The binding site on this DUF4253 domain-containing protein poses a mixed chemical problem: its loops present phenylalanine and tryptophan rings close to aspartates, while an adjoining helix carries arginines. A binder has to cover the rings while accommodating charges of both signs. The binder here is a nanobody, and all structures and binding effects described are computed, with none measured.

Target sequence: MTNVDDAPARIRLDRALDGLAVTFRGMTARGDEVQCDCHWGSEEELALLKVPDVELDPDLLYRTWSAPDWSDHGAVLRRILPQFSRALVDGLVEPFFGMERVGVSFARGHWQEWPAPQAAAVEEFLHAWWAHSLTDPAPAVPVHELLALCTEASTTPGPWLAAWEELDDEVADRHLADTADGWEYDLLGDQLPWDGWWLDDKEAVRAELAAWLVRHVPTRLRPQDGHEELLHRIRLLGLAGPARWEDPHWPNHSYWVERTASSPSPR

Starting nanobody: QLQLVESGGGLVQAGGSMRLSCAASRNIVDYNLGWHRQAPGKQRELVAKIVRYRITYADSVKGRFTISRDNTKNTVYLQMNSLKVEDTAVYYCAAEDRPTGYIYWGQGTQVTVSS

Modelled complex:
Amino acid sequence: MTNVDDAPARIRLDRALDGLAVTFRGMTARGDEVQCDCHWGSEEELALLKVPDVELDPDLLYRTWSAPDWSDHGAVLRRILPQFSRALVDGLVEPFFGMERVGVSFARGHWQEWPAPQAAAVEEFLHAWWAHSLTDPAPAVPVHELLALCTEASTTPGPWLAAWEELDDEVADRHLADTADGWEYDLLGDQLPWDGWWLDDKEAVRAELAAWLVRHVPTRLRPQDGHEELLHRIRLLGLAGPARWEDPHWPNHSYWVERTASSPSPR
Amino acid sequence: QLQLVESGGGLVQAGGSMRLSCAASRNIVDYNLGWHRQAPGKQRELVAKIVRYRITYADSVKGRFTISRDNTKNTVYLQMNSLKVEDTAVYYCAAEDRPTGYIYWGQGTQVTVSS
């Protein structure tokens, strides 16, 4: 049975989306914006961006967000933000090169320095979306992708990880398992699991994610629930240097042991 | 400004093969690359992408299509095998400038798969 407590987080998210619509009402792209009808779209579609609040279909929202050559990207972003945000939440738009690019767009736009009502509306939207997704058994955007988006938008994973820590919830634990499983390859190789284009210190973020998984995965996931191999690999994140890749659970460990033991190849 | 030009499209029988090329006007080393398609009356959809060292395919094309890049020729390719009528669409090349995150699209090339 779906837990009825999911309704408060969904209500908060719906209110946050409504708050974006109210706060950004009346925004338009500049009247002198232009686009090529050979690549981007028609003059009629462009005109819709110059009129406030007209509903835009998901394809137009995506083409508008992803276009590289607006004269005023910030005005265009604010024009579409309420509709674009709802389309993202509902899975009607999927950023081609990764969800974290939405967070990069917010950060590049310096959203935290926008007028206080606008910055507050975006901040509440991100937190409401995050809180809802952690308890949603089938979110349109996978939790690990939303974490990357929020981390890029705010340049830190801290508040998002803290919110996750505080949940005692089986759905949140399932998302933790999926996230850890999807990230372990990059993290074991000392790589951030996404590009990190707007992060001041990618290595600090990578280290924080790895340490957080080491601390929290073993307390929440059980070997008997099918997580035995994941737990072994997460333990490796807490090991340094040779201790990590010489461990029997290191990916391809048998291959390395066989080649050093039976092959004459030096080093 | 980066320009992308697709070529190689056309008419092909179901079960056939076709290779699309996308020539870039500049060095593409610092770009993420991909192919997108749009059938009449439908939304654009992912076909394949290269982000850093990772390649992703749409479920509908896995095992049949292969994306590749040749940085020395500033070109990205889409090899399409075992083509189906459902693969009929305009195919668009996409490039994301990794430093800025801006996405550039080509004009598209028509692929028509006849039964």

Residues are numbered sequentially along each chain, without an antibody numbering scheme. Each mutant is compared with the parent sequence, meaning the best design up to that point.

## Mutant 1: E96L

E96L is a far poorer predicted binder and is dropped. In the parent sequence, Glu96 of CDR3 lies against target Phe97 and forms a salt bridge with target Arg101, although it is also near the like charge of target Asp195. With leucine, no reliable binding pose emerges. The salt bridge probably matters more than any relief from repulsion.

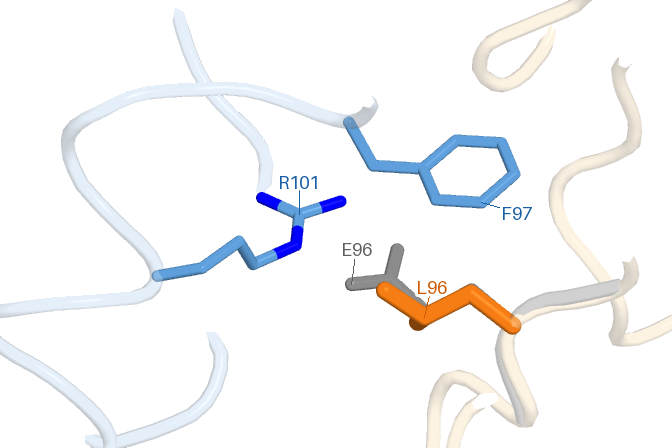
E96L is overlaid on the parent pose beside target Phe97 and Arg101, with the old side chain gray, the new one orange and target residues blue. In every panel, a dashed line is a polar contact in that particular model; the description keeps to bonds found in a majority of the models.

## Mutant 2: E96L+P99R+Y102F

E96L+P99R+Y102F ranks lower, so the parent sequence stays. Besides losing the Glu96 charge, CDR3 exchanges Pro99, which has no consistent contact, and loses the hydroxyl of Tyr102, which rests on target Pro68 and His73. The pose is again uncertain. The penalty is smaller than for E96L alone, so the added mutations may compensate in part, though no contact shows how.

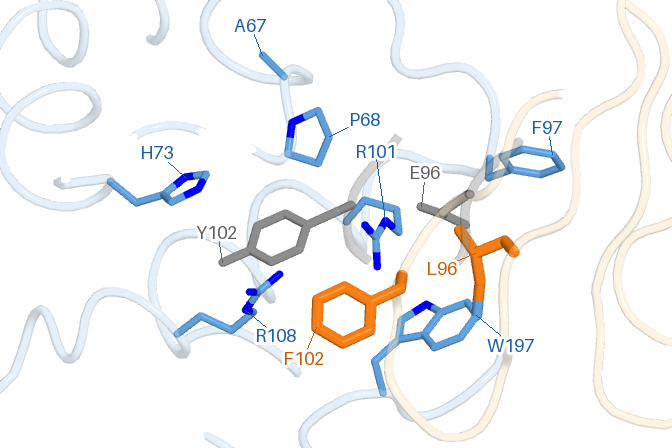
E96L and Y102F are shown with target Pro68, His73, Phe97, Arg101 and their neighbors.

## Mutant 3: V51H

V51H is expected to hurt binding greatly and is not kept. Val51 in CDR2 only grazes target Phe97, Arg101 and Asp195, yet the histidine mutant cannot be placed with confidence. A larger, polar ring may not fit so close to these residues.

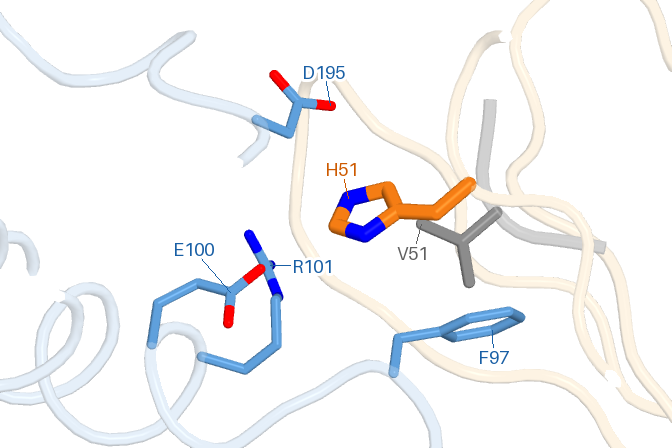
V51H appears with target Phe97, Glu100, Arg101 and Asp195.

## Mutant 4: L33F

L33F leaves the ranking about level, and the parent sequence keeps leucine. Either side chain at this CDR1 position makes only marginal contact with target Phe97. Binder Arg98 gains a backbone hydrogen bond to target Trp197, without evident benefit.

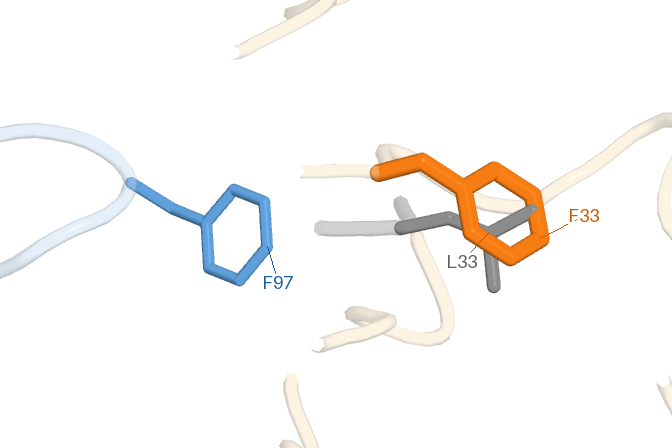
L33F is shown near target Phe97.

## Mutant 5: G34D+R98G+I103R

G34D+R98G+I103R ranks far lower and is discarded. In the parent's CDR3, Arg98 pairs with target Asp195 and lies against target Trp197, both of which need the side chain that glycine lacks. The other mutations put charges where binder Gly34 skirts target Phe96 and Phe97, and where binder Ile103 meets target Ser66 and Phe97. Any of these could explain the absence of a dependable pose.

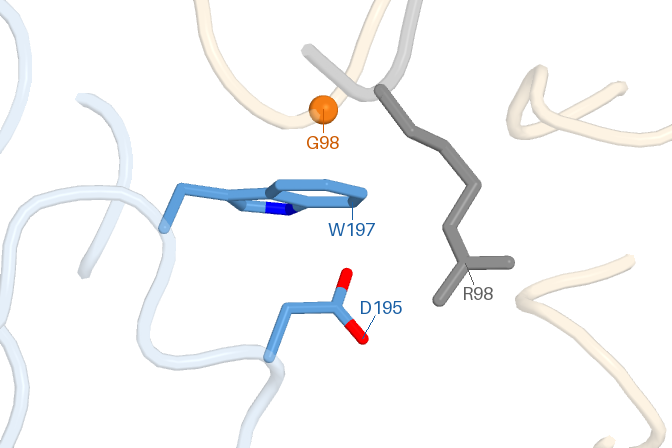
R98G is overlaid on the parent pose with target Asp195 and Trp197.

## Mutant 6: G34L+Y53N+Y104K

G34L+Y53N+Y104K makes a much poorer predicted binder and is also dropped. Leucine in place of CDR1 Gly34 may crowd target Phe96 and Phe97, while lysine removes the CDR3 Tyr104 ring from target Pro68. Tyr53 in CDR2 has no regular partner. No convincing complex results. Both mutants that enlarge Gly34 fare badly, suggesting limited room, but neither isolates that change.

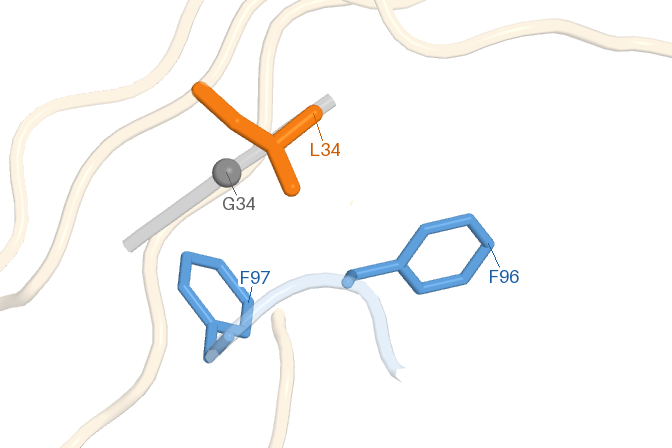
G34L is shown beside target Phe96 and Phe97.

## Mutant 7: I103E

I103E is expected to help binding and enters the parent sequence. Like isoleucine, glutamate at this CDR3 position sits against target Ser66 and Phe97, and it adds a hydrogen bond to target Tyr62. Its methylene groups plausibly preserve the packing while its carboxylate reaches a polar partner that isoleucine cannot use.

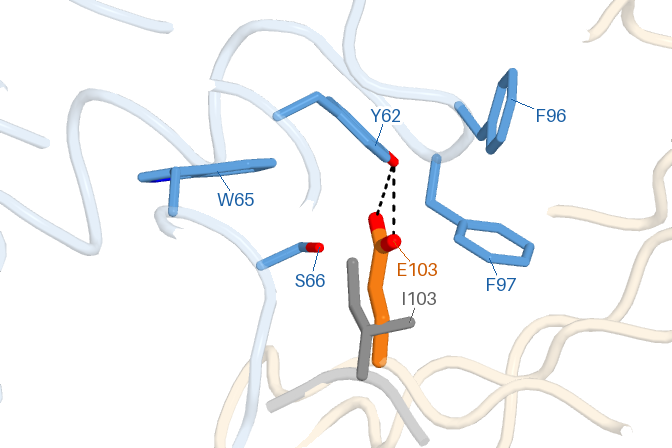
I103E appears among target Tyr62, Trp65, Ser66, Phe96 and Phe97.

## Mutant 8: A95D+P99Y+T100R

With A95D+P99Y+T100R, the design ranks far below the new parent sequence, which is retained. In the parent's CDR3, Ala95 brushes target Phe97, Pro99 lightly meets target Trp197 and Trp198, and Thr100 makes a backbone hydrogen bond to target Arg108. The mutant has no trustworthy pose. Possible causes include a charge near the phenylalanine, a loop loosened by losing proline, and repulsion between the new arginine and target Arg108.

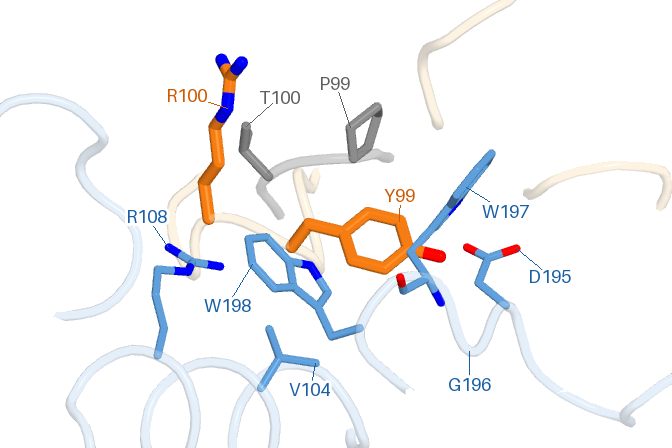
P99Y and T100R are overlaid on the parent pose near target Val104, Arg108, Asp195, Trp197 and Trp198.

## Mutant 9: N32R+R54I+T100Y

N32R+R54I+T100Y is expected to hurt severely and is set aside. In the parent sequence, Asn32 of CDR1 touches target Phe97 and hydrogen-bonds to target Asp195, while Arg54 of CDR2 forms a salt bridge with target Asp186. Isoleucine cannot keep that bridge, and the other mutations add bulk at binder position 32 and beside target Arg108. The pose becomes unreliable, and the individual effects cannot be separated.

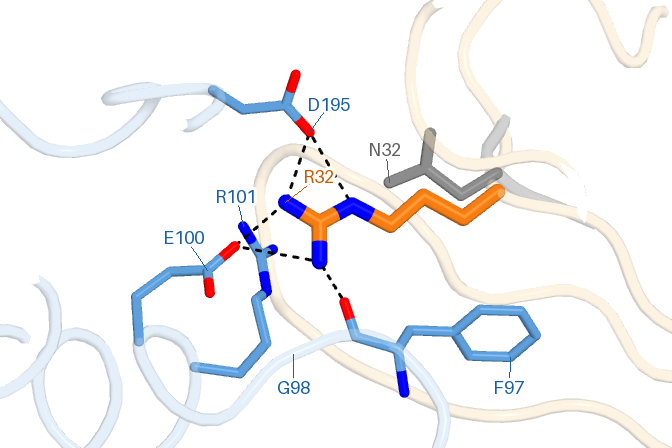
N32R is shown with target Phe97, Gly98, Glu100, Arg101 and Asp195.

## Mutant 10: Y102R

Y102R ranks higher and is carried forward. Tyr102 in CDR3 contacts target Pro68, His73 and Arg108, of which arginine keeps only Pro68 in this model. Packing is also lost between binder Glu103 and target Ser66, and between binder Tyr104 and target Pro68. These contacts do not explain the improvement.

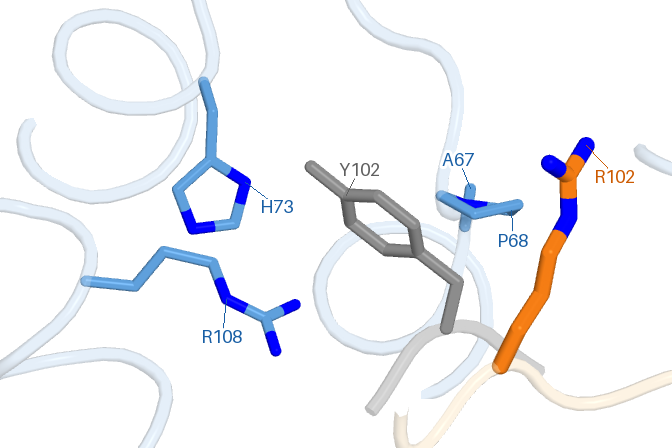
Y102R appears with target Ala67, Pro68, His73 and Arg108.

## Mutant 11: L33R+R52Y+G101V

L33R+R52Y+G101V is a better predicted binder and becomes the parent sequence. Where CDR3 Gly101 scarcely reaches target Trp197, valine nestles against target Arg101, Val104 and Trp198. In CDR2, replacing Arg52 gives up salt bridges to target Asp186 and Asp195 and a hydrogen bond to the backbone of target Pro193, and tyrosine finds no lasting partner. Binder position 33 still only grazes target Phe97.

The pose shifts as well: binder Gln1 gains a hydrogen bond to target Asp69, binder Arg54 bonds to the target Pro193 backbone, and binder Arg102 meets target Ala67. The valine's nonpolar packing is a plausible source of the gain, but the credit belongs to the set as a whole.

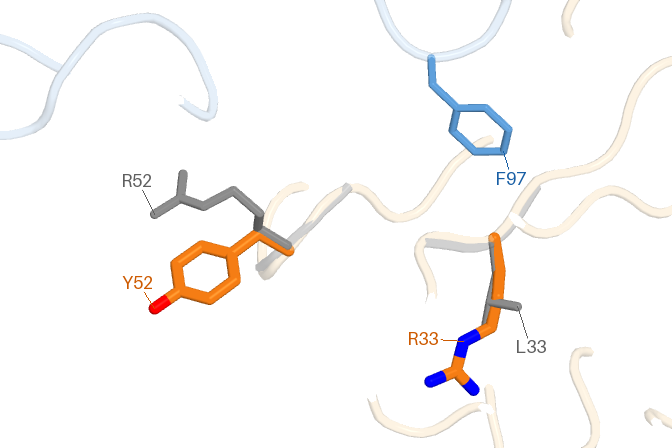
R52Y and L33R are shown with target Phe97, the old binder overlaid on the new pose.

## Mutant 12: Y52R

The reversion Y52R ranks about the same, so tyrosine stays. Unlike tyrosine, the restored CDR2 arginine hydrogen-bonds to the backbone of target Trp194 and contacts target Asp195. However, it also approaches the positive charge of target Lys202, and the new hydrogen bonds from binder Gln1 and Arg54 disappear. Gains and losses may cancel, and the tie suggests that R52Y is not what drives the preceding improvement.

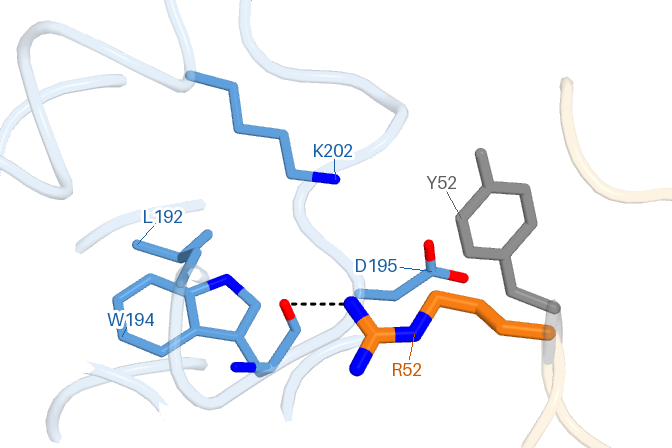
Y52R appears with target Leu192, Trp194, Asp195 and Lys202.

## Mutant 13: N32Y

N32Y ranks much lower and is not adopted. Asn32 in CDR1 rests on target Phe97; tyrosine keeps that contact and adds packing and hydrogen bonds with target Arg101 and Asp195. Further contacts appear elsewhere, but binder Arg98 loses its backbone hydrogen bond to target Trp198, and binder Val101 loses its packing on the same residue. The larger ring may displace CDR3 from that tryptophan, at a cost the added contacts do not repay.

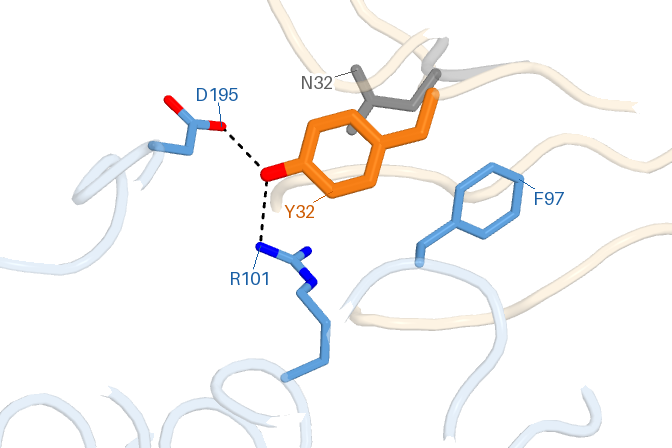
N32Y is shown with target Phe97, Arg101 and Asp195.

## Mutant 14: T100D

T100D is a poorer predicted binder, and threonine is retained. Thr100 in CDR3 leans on target Arg108, and aspartate turns that contact into a salt bridge. Binder Arg98 also gains packing on target Trp198, as does binder Val101 on target Ser105. The contacts alone do not account for the decline; perhaps stripping water from the carboxylate costs more than the bridge returns.

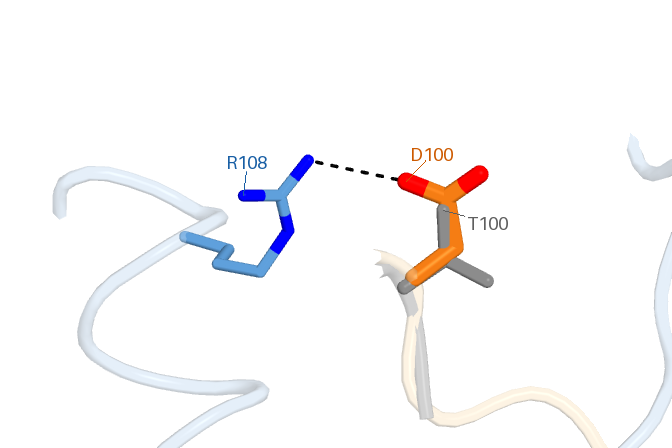
T100D appears beside target Arg108.

## The resulting design

The best design is mutant 11, which carries L33R+R52Y+G101V+Y102R+I103E relative to the start. It ranks far higher than the starting nanobody, and its interface is predicted with confidence.

Final sequence: QLQLVESGGGLVQAGGSMRLSCAASRNIVDYNRGWHRQAPGKQRELVAKIVYYRITYADSVKGRFTISRDNTKNTVYLQMNSLKVEDTAVYYCAAEDRPTVREYWGQGTQVTVSS

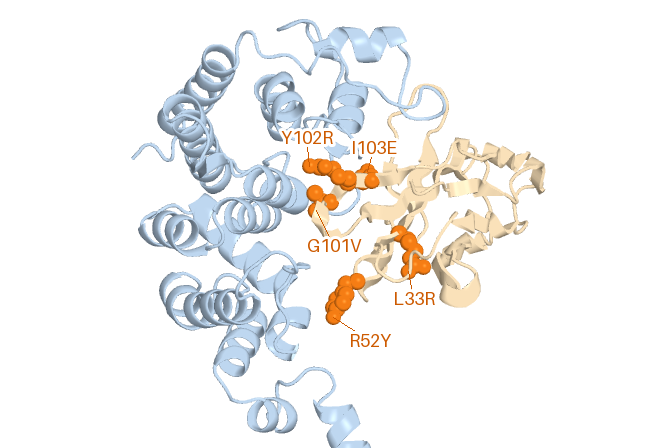
The whole final complex shows the target in pale blue and the binder in pale orange, with side chains that differ from the start as orange spheres.

## What the target wants

The predictions favor a binder that covers target Phe96 with the nanobody's His36, Lys49 and Trp105, and target Phe97 with its Asn32, Ala94, Glu96 and Glu103. Around these rings, they favor matched charges: binder Glu96 with target Arg101, binder Arg54 with target Asp186, and binder Arg98 with target Asp195. Only the first pairing is tested by a single mutation.

In CDR3, the favored side chains are glutamate at 103 to reach target Tyr62, arginine at 102 beside target Pro68 and, less certainly, a compact nonpolar residue at 101 against target Val104 and Trp198. Binder positions 33 and 52 appear tolerant of change.

The predictions argue against leucine at binder position 96, histidine at 51, aspartate at 100, and bulky residues at 32 and possibly 34. An extra hydrogen bond or salt bridge does not by itself improve predicted binding, and changes that draw CDR3 away from target Trp198 are probably best avoided.